The target is endoribonuclease YbeY from Paracoccaceae.

Target sequence: MTLDITIDDTRWQQAQLDSLATQVITRTLQHFGLDPEACELSLLACNDQRITELNGEFRDKPGPTNVLSWPAEELAADLPGGVPQCPRPDFTGEIALGDIAISYDTCAREAVAAAKSMDDHVRHLILHGVLHLLGYDHMRDPDATLMETIEVEILDKMGVDNPYIENDGPQTGRNGLDKWAT

Starting minibinder: RLIRRSADGSEFEIPEGAPLAALDRALFLVWLARQQGARDARVRLYDEEGRTRVLSYEEFRAFVARRRQ

Co-folded model of the target and the binder:
Amino acid sequence: MTLDITIDDTRWQQAQLDSLATQVITRTLQHFGLDPEACELSLLACNDQRITELNGEFRDKPGPTNVLSWPAEELAADLPGGVPQCPRPDFTGEIALGDIAISYDTCAREAVAAAKSMDDHVRHLILHGVLHLLGYDHMRDPDATLMETIEVEILDKMGVDNPYIENDGPQTGRNGLDKWAT
Amino acid sequence: RLIRRSADGSEFEIPEGAPLAALDRALFLVWLARQQGARDARVRLYDEEGRTRVLSYEEFRAFVARRRQ
Repeated sequence: MTLDITIDDTRWQQAQLDSLATQVITRTLQHFGLDPEACELSLLACNDQRITELNGEFRDKPGPTNVLSWPAEELAADLPGGVPQCPRPDFTGEIALGDIAISYDTCAREAVAAAKSMDDHVRHLILHGVLHLLGYDHMRDPDATLMETIEVEILDKMGVDNPYIENDGPQTGRNGLDKWAT
Repeated sequence: RLIRRSADGSEFEIPEGAPLAALDRALFLVWLARQQGARDARVRLYDEEGRTRVLSYEEFRAFVARRRQ
């Protein structure tokens, strides 16, 4: 797997993040029958200042968010709840997935607010970002159900508690399935 | 690969007819390069005949926006 990690805030510890991201992404790709050695993606590990600039520039939204993603292909299914198309290798046999940005500050606040370890919360958000690169989203209820089911399944195999038990349905701040930004 | 970056990191090459997802991703990569010190990072668009034109970040952003309509 070619994973390019750029550390844009020194609170992200490179060895720890590299190990954590490699584990999550590898297991996610294997879940879909993709060969991790054929895949390429990047991770920008940044902060609220940087991700606020990105959120404004690329999503026309004010303020910070936890993760953003730029898929290399439009893989989403047309029908609600449909399975995205499988990414295809290029001529060299490589699969470009895209890019993910993640904010330390937002992730830390969310982990504290949810009484979760920072590492487990970051595992979930990286997984969430990779699913976006694979064409999953959560704008329509059937799409959100599919995406969350996959997230819970993969996280369970890594020993991470279901993040949706306390956050399913209407909640203060964000209602139901849209709690996580992307 | 649809998106190619020059060895010095200042230029990104992409087909003019690339899918919108690839154009959006290229826009992000150019933006990031500018933030990391390549302030004059540019985009080289090429057509099916291999003819090229060079765009600034803002010109490329406008190009992508027109494709989005």

All structures and outcomes here are computed from models of the interface, not measured.

The first variant makes Ala21Ser and Trp31Phe in the binder's first helix. Ala21 rests against the target's Glu73 and Glu74, while Trp31 covers its helical residues Arg50, Glu53, Leu54, Glu57 and Phe58. Predicted affinity decreases. Ser21 loses Glu73, and Phe31 no longer reaches Arg50 or Glu53, so reduced coverage at either site may be responsible.

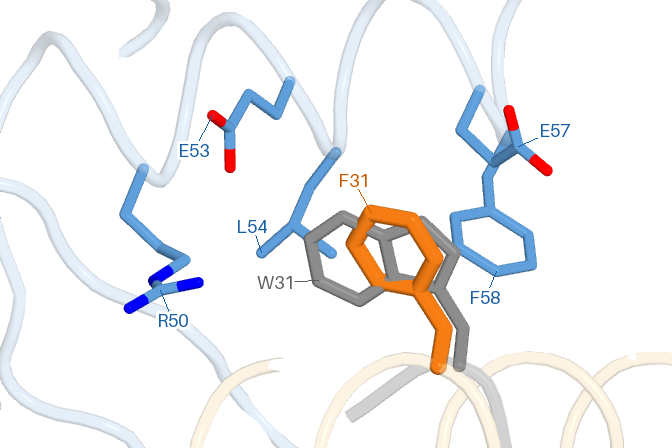
Trp31Phe, with the old side chain gray, the new one orange, and target residues Arg50, Glu53, Leu54, Glu57 and Phe58 blue. The close-ups each come from a single predicted structure, whose polar contacts are dashed; the text follows the consensus of the predictions, so the two can differ.

Arg25Ile comes with Leu32Ala. Arg25 lies against target Trp70, Ala72 and Gly98 and forms a salt bridge with Asp99; Leu32 only grazes target Leu44. The variant ranks far lower and cannot be placed reliably on the target. Isoleucine lacks arginine's reach and charge, a likely cause, though Leu32Ala may contribute.

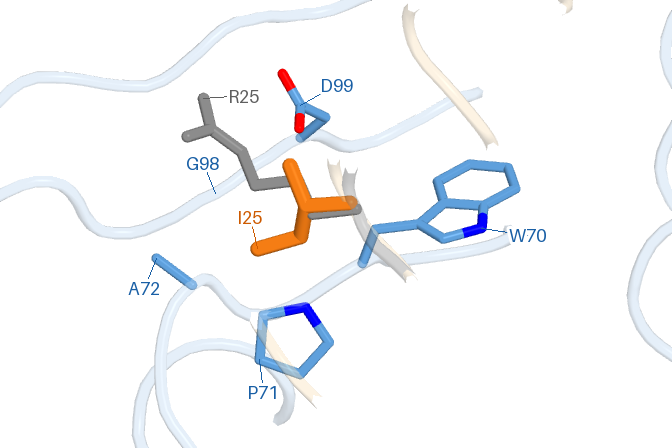
Arg25Ile overlaid on the parent pose, near target Trp70, Ala72, Gly98 and Asp99.

Ala21Ser returns with Ala22Leu. Ala21 contacts target Glu73 and Glu74, and Ala22 brushes target Ala72. This variant is predicted to bind more weakly. Leu22 adds no packing, Ser21 again loses Glu73, and binder Arg1 loses its salt bridge to target Glu94. Position 21 may prefer a nonpolar side chain.

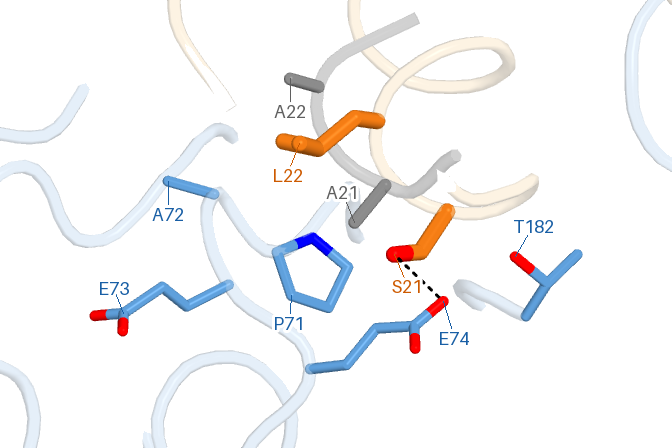
Ala21Ser and Ala22Leu beside target Ala72, Glu73 and Glu74.

Asp24Arg and Phe28Tyr alter successive turns of the first helix. Asp24 skims target Phe58 and Trp70, while Phe28 sits among target Leu54, Phe58, Trp70 and Asp99. Predicted affinity increases, and this becomes the parent sequence for further mutations. Arg24 hydrogen-bonds to the backbone of target Thr182, and Tyr28 keeps the same partners. The new bond or the added hydroxyl could explain the gain.

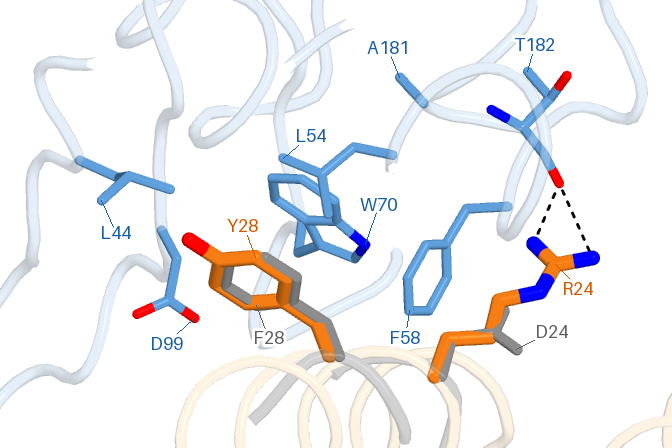
Asp24Arg and Phe28Tyr among target Leu54, Phe58, Trp70, Asp99 and Thr182.

Arg1Lys is paired with the reversion Tyr28Phe. In this parent, Arg1 lightly touches target Asp90, and Tyr28 occupies the target's patch around Phe58 and Trp70. The pair ranks lower. Lys1 forms a salt bridge with target Glu40, and Phe28 adds target Leu44, so the contacts do not explain the decline.

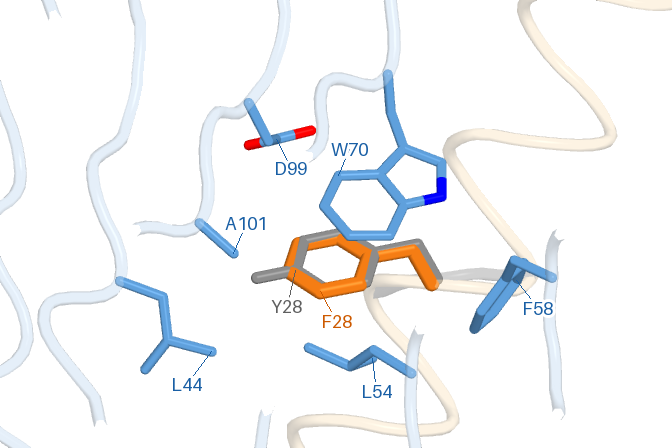
Tyr28Phe with target Leu44, Leu54, Phe58, Trp70 and Asp99.

Arg25Tyr and Tyr28Thr replace two residues that both contact target Trp70 and Asp99. Predicted affinity decreases sharply, and no dependable binding mode emerges. Removing both the charge facing Asp99 and the ring at position 28 probably leaves too little to seat the helix.

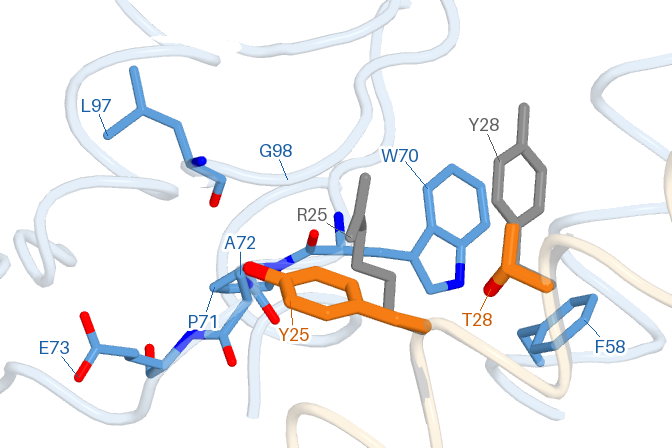
Arg25Tyr and Tyr28Thr overlaid on the parent pose, near target Phe58, Trp70 and Gly98.

The next variant combines Gln36Lys and Arg61Tyr. Gln36 grazes target Thr6; Arg61, in the binder's second helix, holds target Glu57 through a salt bridge and a hydrogen bond to its backbone. The result ranks lower. Tyr61 keeps only packing against Glu57, while binder Ala21 and Arg25 lose packing against target Glu73 and Asp99, respectively. These losses apparently outweigh gains that include salt bridges from Lys36 to target Asp4 and from binder Arg68 to target Asp60.

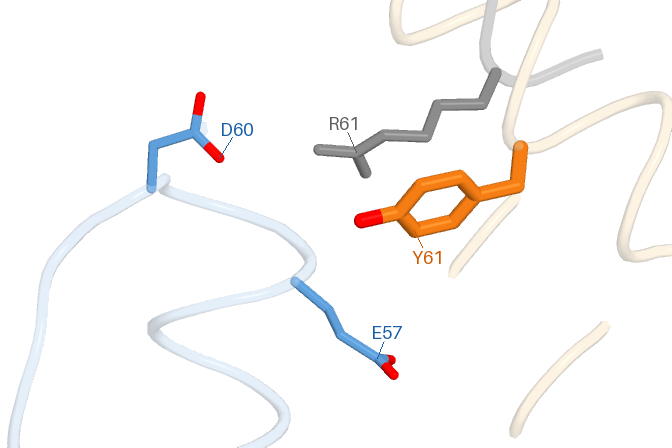
Arg61Tyr beside target Glu57 and Asp60.

Ala22Tyr and Leu27Ile change a residue that brushes target Ala72 and one that leans on target Phe58. The variant is predicted to bind much more weakly. Both contacts persist, and binder Arg24 even gains a salt bridge to target Glu74, leaving the drop without an evident cause.

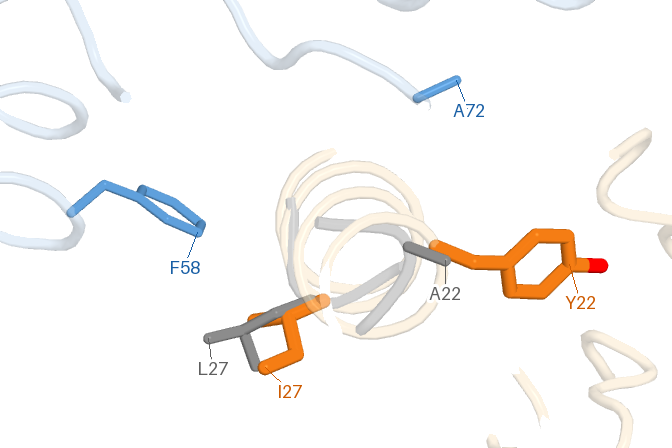
Ala22Tyr and Leu27Ile with target Ala72 and Phe58.

Arg24Lys accompanies Tyr28Leu. Arg24 bonds to the target backbone at Thr182, and Tyr28 meets target Leu54, Phe58, Trp70 and Asp99. A large decrease in predicted affinity follows. Lys24 preserves the hydrogen bond, but Leu28 loses Leu54, suggesting that leucine fills this patch less well than an aromatic ring.

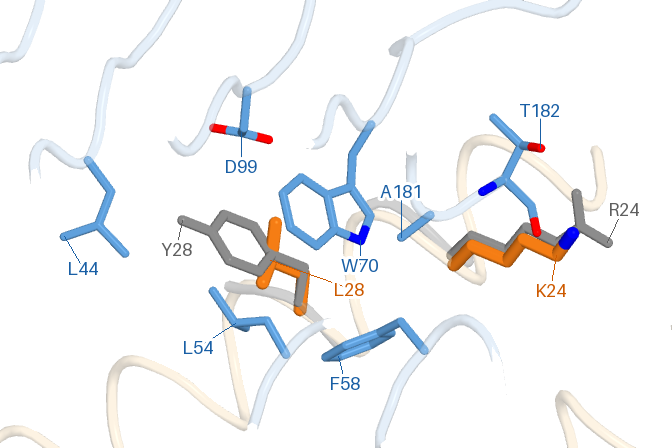
Arg24Lys and Tyr28Leu among target Leu54, Phe58, Trp70, Asp99 and Thr182.

Ala22Asp and Tyr28Val replace the alanine near target Ala72 and the ring against target Phe58 and Trp70. This variant ranks far lower, with no trustworthy pose. Valine is probably too short for the patch, though the added negative charge could also hurt near this acidic surface.

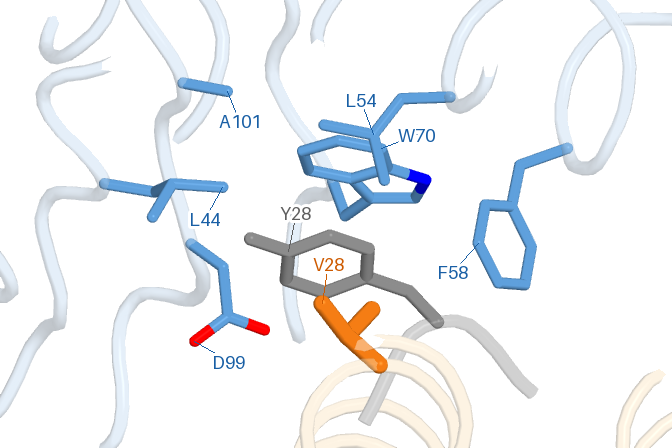
Tyr28Val with target Leu54, Phe58, Trp70 and Asp99.

Arg1Ser and Arg61Lys exchange two arginines, one just reaching target Asp90, the other bonded to the side chain and backbone of target Glu57. The variant is predicted to bind more tightly, and both mutations enter the parent sequence. Ser1 skims target Asp90 and Ala96. Lys61 keeps the salt bridge without the backbone bond, suggesting that positive charge suffices there. Binder Ala21 gains a backbone hydrogen bond to target Glu74, which may help, but neither mutation can be credited alone.

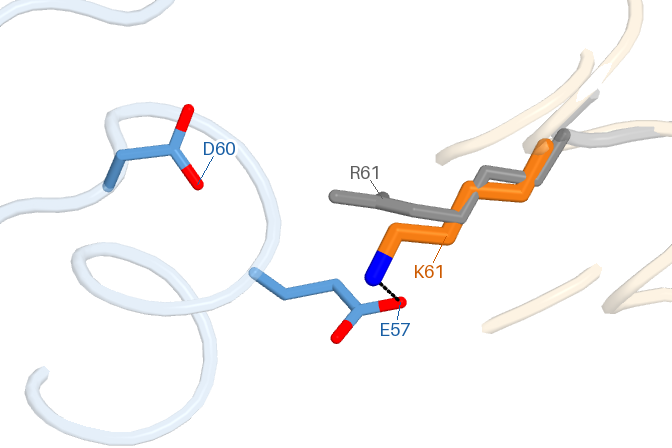
Arg61Lys beside target Glu57 and Asp60.

Leu27Val is tested with Leu29Lys. Leu27 rests on target Phe58, while Leu29 makes only glancing contact with target Asp99. Predicted affinity is essentially unchanged, so the parent stays. Val27 retains Phe58, and Lys29 forms a salt bridge with Asp99. Binder Arg25 gains bonds to target Glu40 and Gly98 but leaves Trp70, and binder Ala21 loses its backbone bond, so gains and losses may cancel.

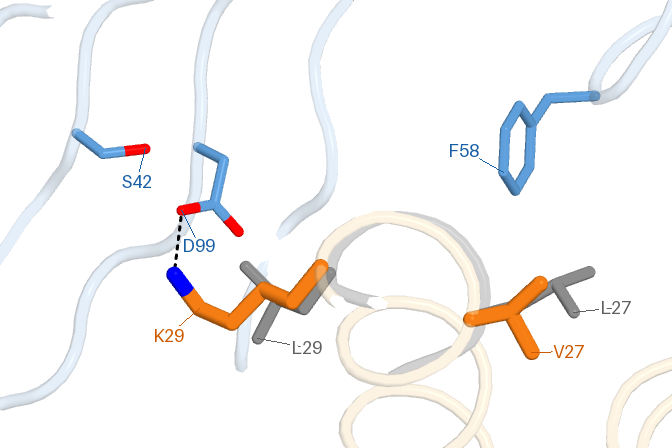
Leu27Val and Leu29Lys with target Ser42, Phe58 and Asp99.

Arg25Met and Lys61Gln substitute the residues that form salt bridges with target Asp99 and Glu57, respectively. Binding is predicted to be far weaker, and the binder's placement is uncertain. Neutral side chains cannot maintain either charge pair, a plausible explanation.

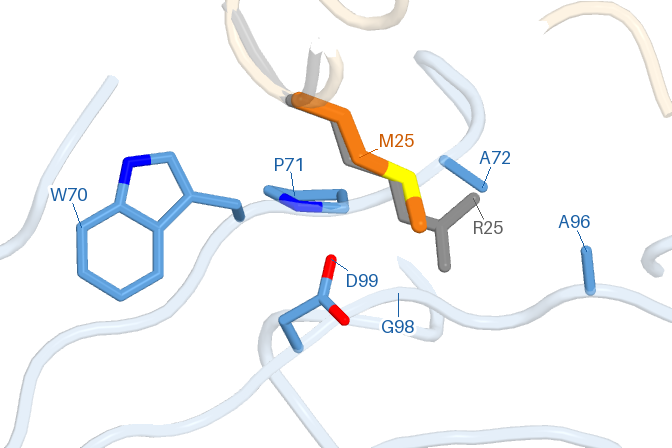
Arg25Met overlaid on the parent pose, near target Trp70, Ala72, Gly98 and Asp99.

Ala21Val and Gln35Ala lie toward opposite ends of the first helix. Ala21 contacts target Glu73 and Glu74, with a backbone bond to the latter, and Gln35 grazes target Arg50. The variant ranks higher and becomes the parent sequence. Val21 lacks that bond but extends its packing to target Pro71, Ala35 remains marginal, and binder Arg24 now bonds to the backbone of target Phe58. Valine's larger nonpolar surface may suit the target loop, although its effect is not isolated.

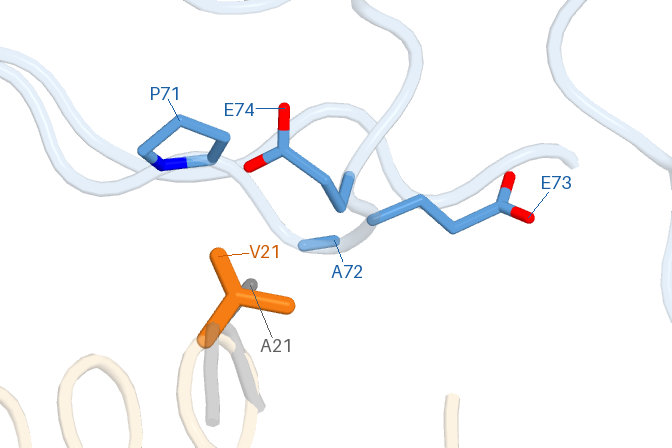
Ala21Val against target Pro71, Ala72, Glu73 and Glu74.

Arg24Glu is combined with Tyr28Phe. Arg24 bonds to the target backbone at Phe58, and Tyr28 contacts target Leu54, Phe58, Trp70 and Asp99. The variant ranks about level with the parent, which is retained. Glu24 only brushes Phe58 and Trp70, while Phe28 keeps the ring's partners. Neither the arginine nor the hydroxyl seems essential in this background.

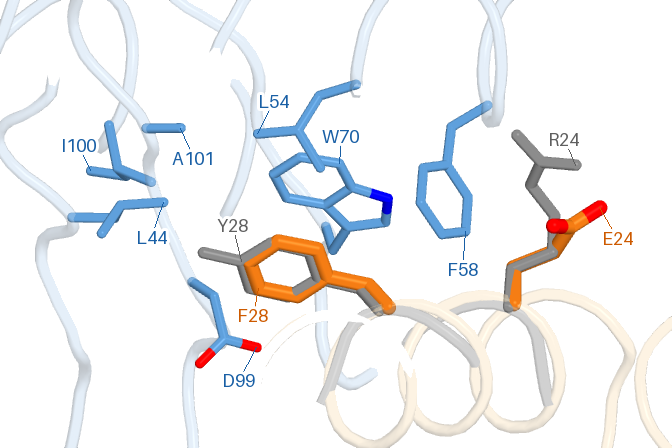
Arg24Glu and Tyr28Phe among target Leu54, Phe58, Trp70 and Asp99.

Arg25Leu comes with the reversion Ala35Gln. Arg25 stretches along target Trp70, Ala72 and Gly98 and pairs with Asp99, whereas Ala35 scarcely meets target Arg50. Predicted affinity falls steeply, and no reliable complex is modelled. As with the other Arg25 replacements, the lost charge and reach are the likely cause.

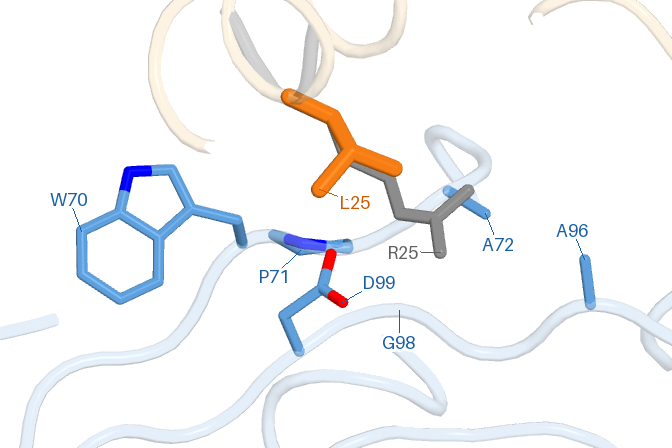
Arg25Leu overlaid on the parent pose, near target Trp70, Ala72, Gly98 and Asp99.

The best design carries Arg1Ser, Ala21Val, Asp24Arg, Phe28Tyr, Gln35Ala and Arg61Lys. It ranks far higher than the starting minibinder, and its interface is predicted with confidence.

Final sequence: SLIRRSADGSEFEIPEGAPLVALRRALYLVWLARAQGARDARVRLYDEEGRTRVLSYEEFKAFVARRRQ

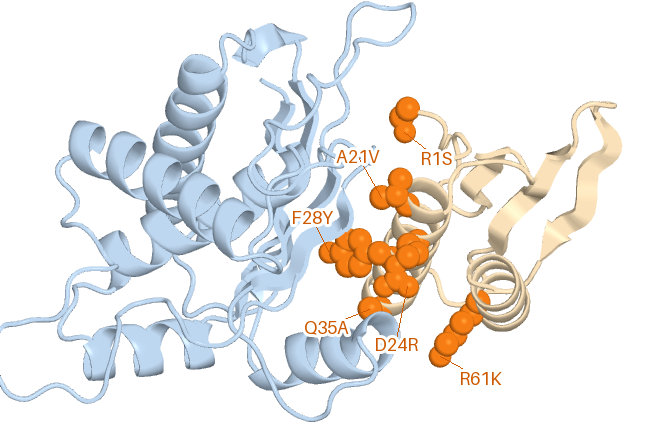
The final complex, with the target pale blue, the binder pale orange and side chains that differ from the start as orange spheres.

The predictions favor a binder whose first helix presents arginine at position 25 to target Asp99 and Trp70, tyrosine or phenylalanine at 28 to target Leu54, Phe58 and Trp70, and tryptophan at 31 across the target helix from Arg50 to Phe58. Around this core, they favor a compact nonpolar residue such as valine at 21 against the target's Pro71 to Glu74 loop, and leucine at 27 on target Phe58, with valine apparently tolerated. On the second helix, lysine or arginine at 61 pairs with target Glu57, which also hydrogen-bonds to binder Tyr57.

Because the mutations come in pairs, these preferences are inferences. The predictions argue against replacing Arg25, removing the ring at 28, shrinking Trp31, neutralizing position 61 or putting serine at 21. Every variant that replaces Ala22 also ranks lower, and extra salt bridges do not reliably increase predicted affinity.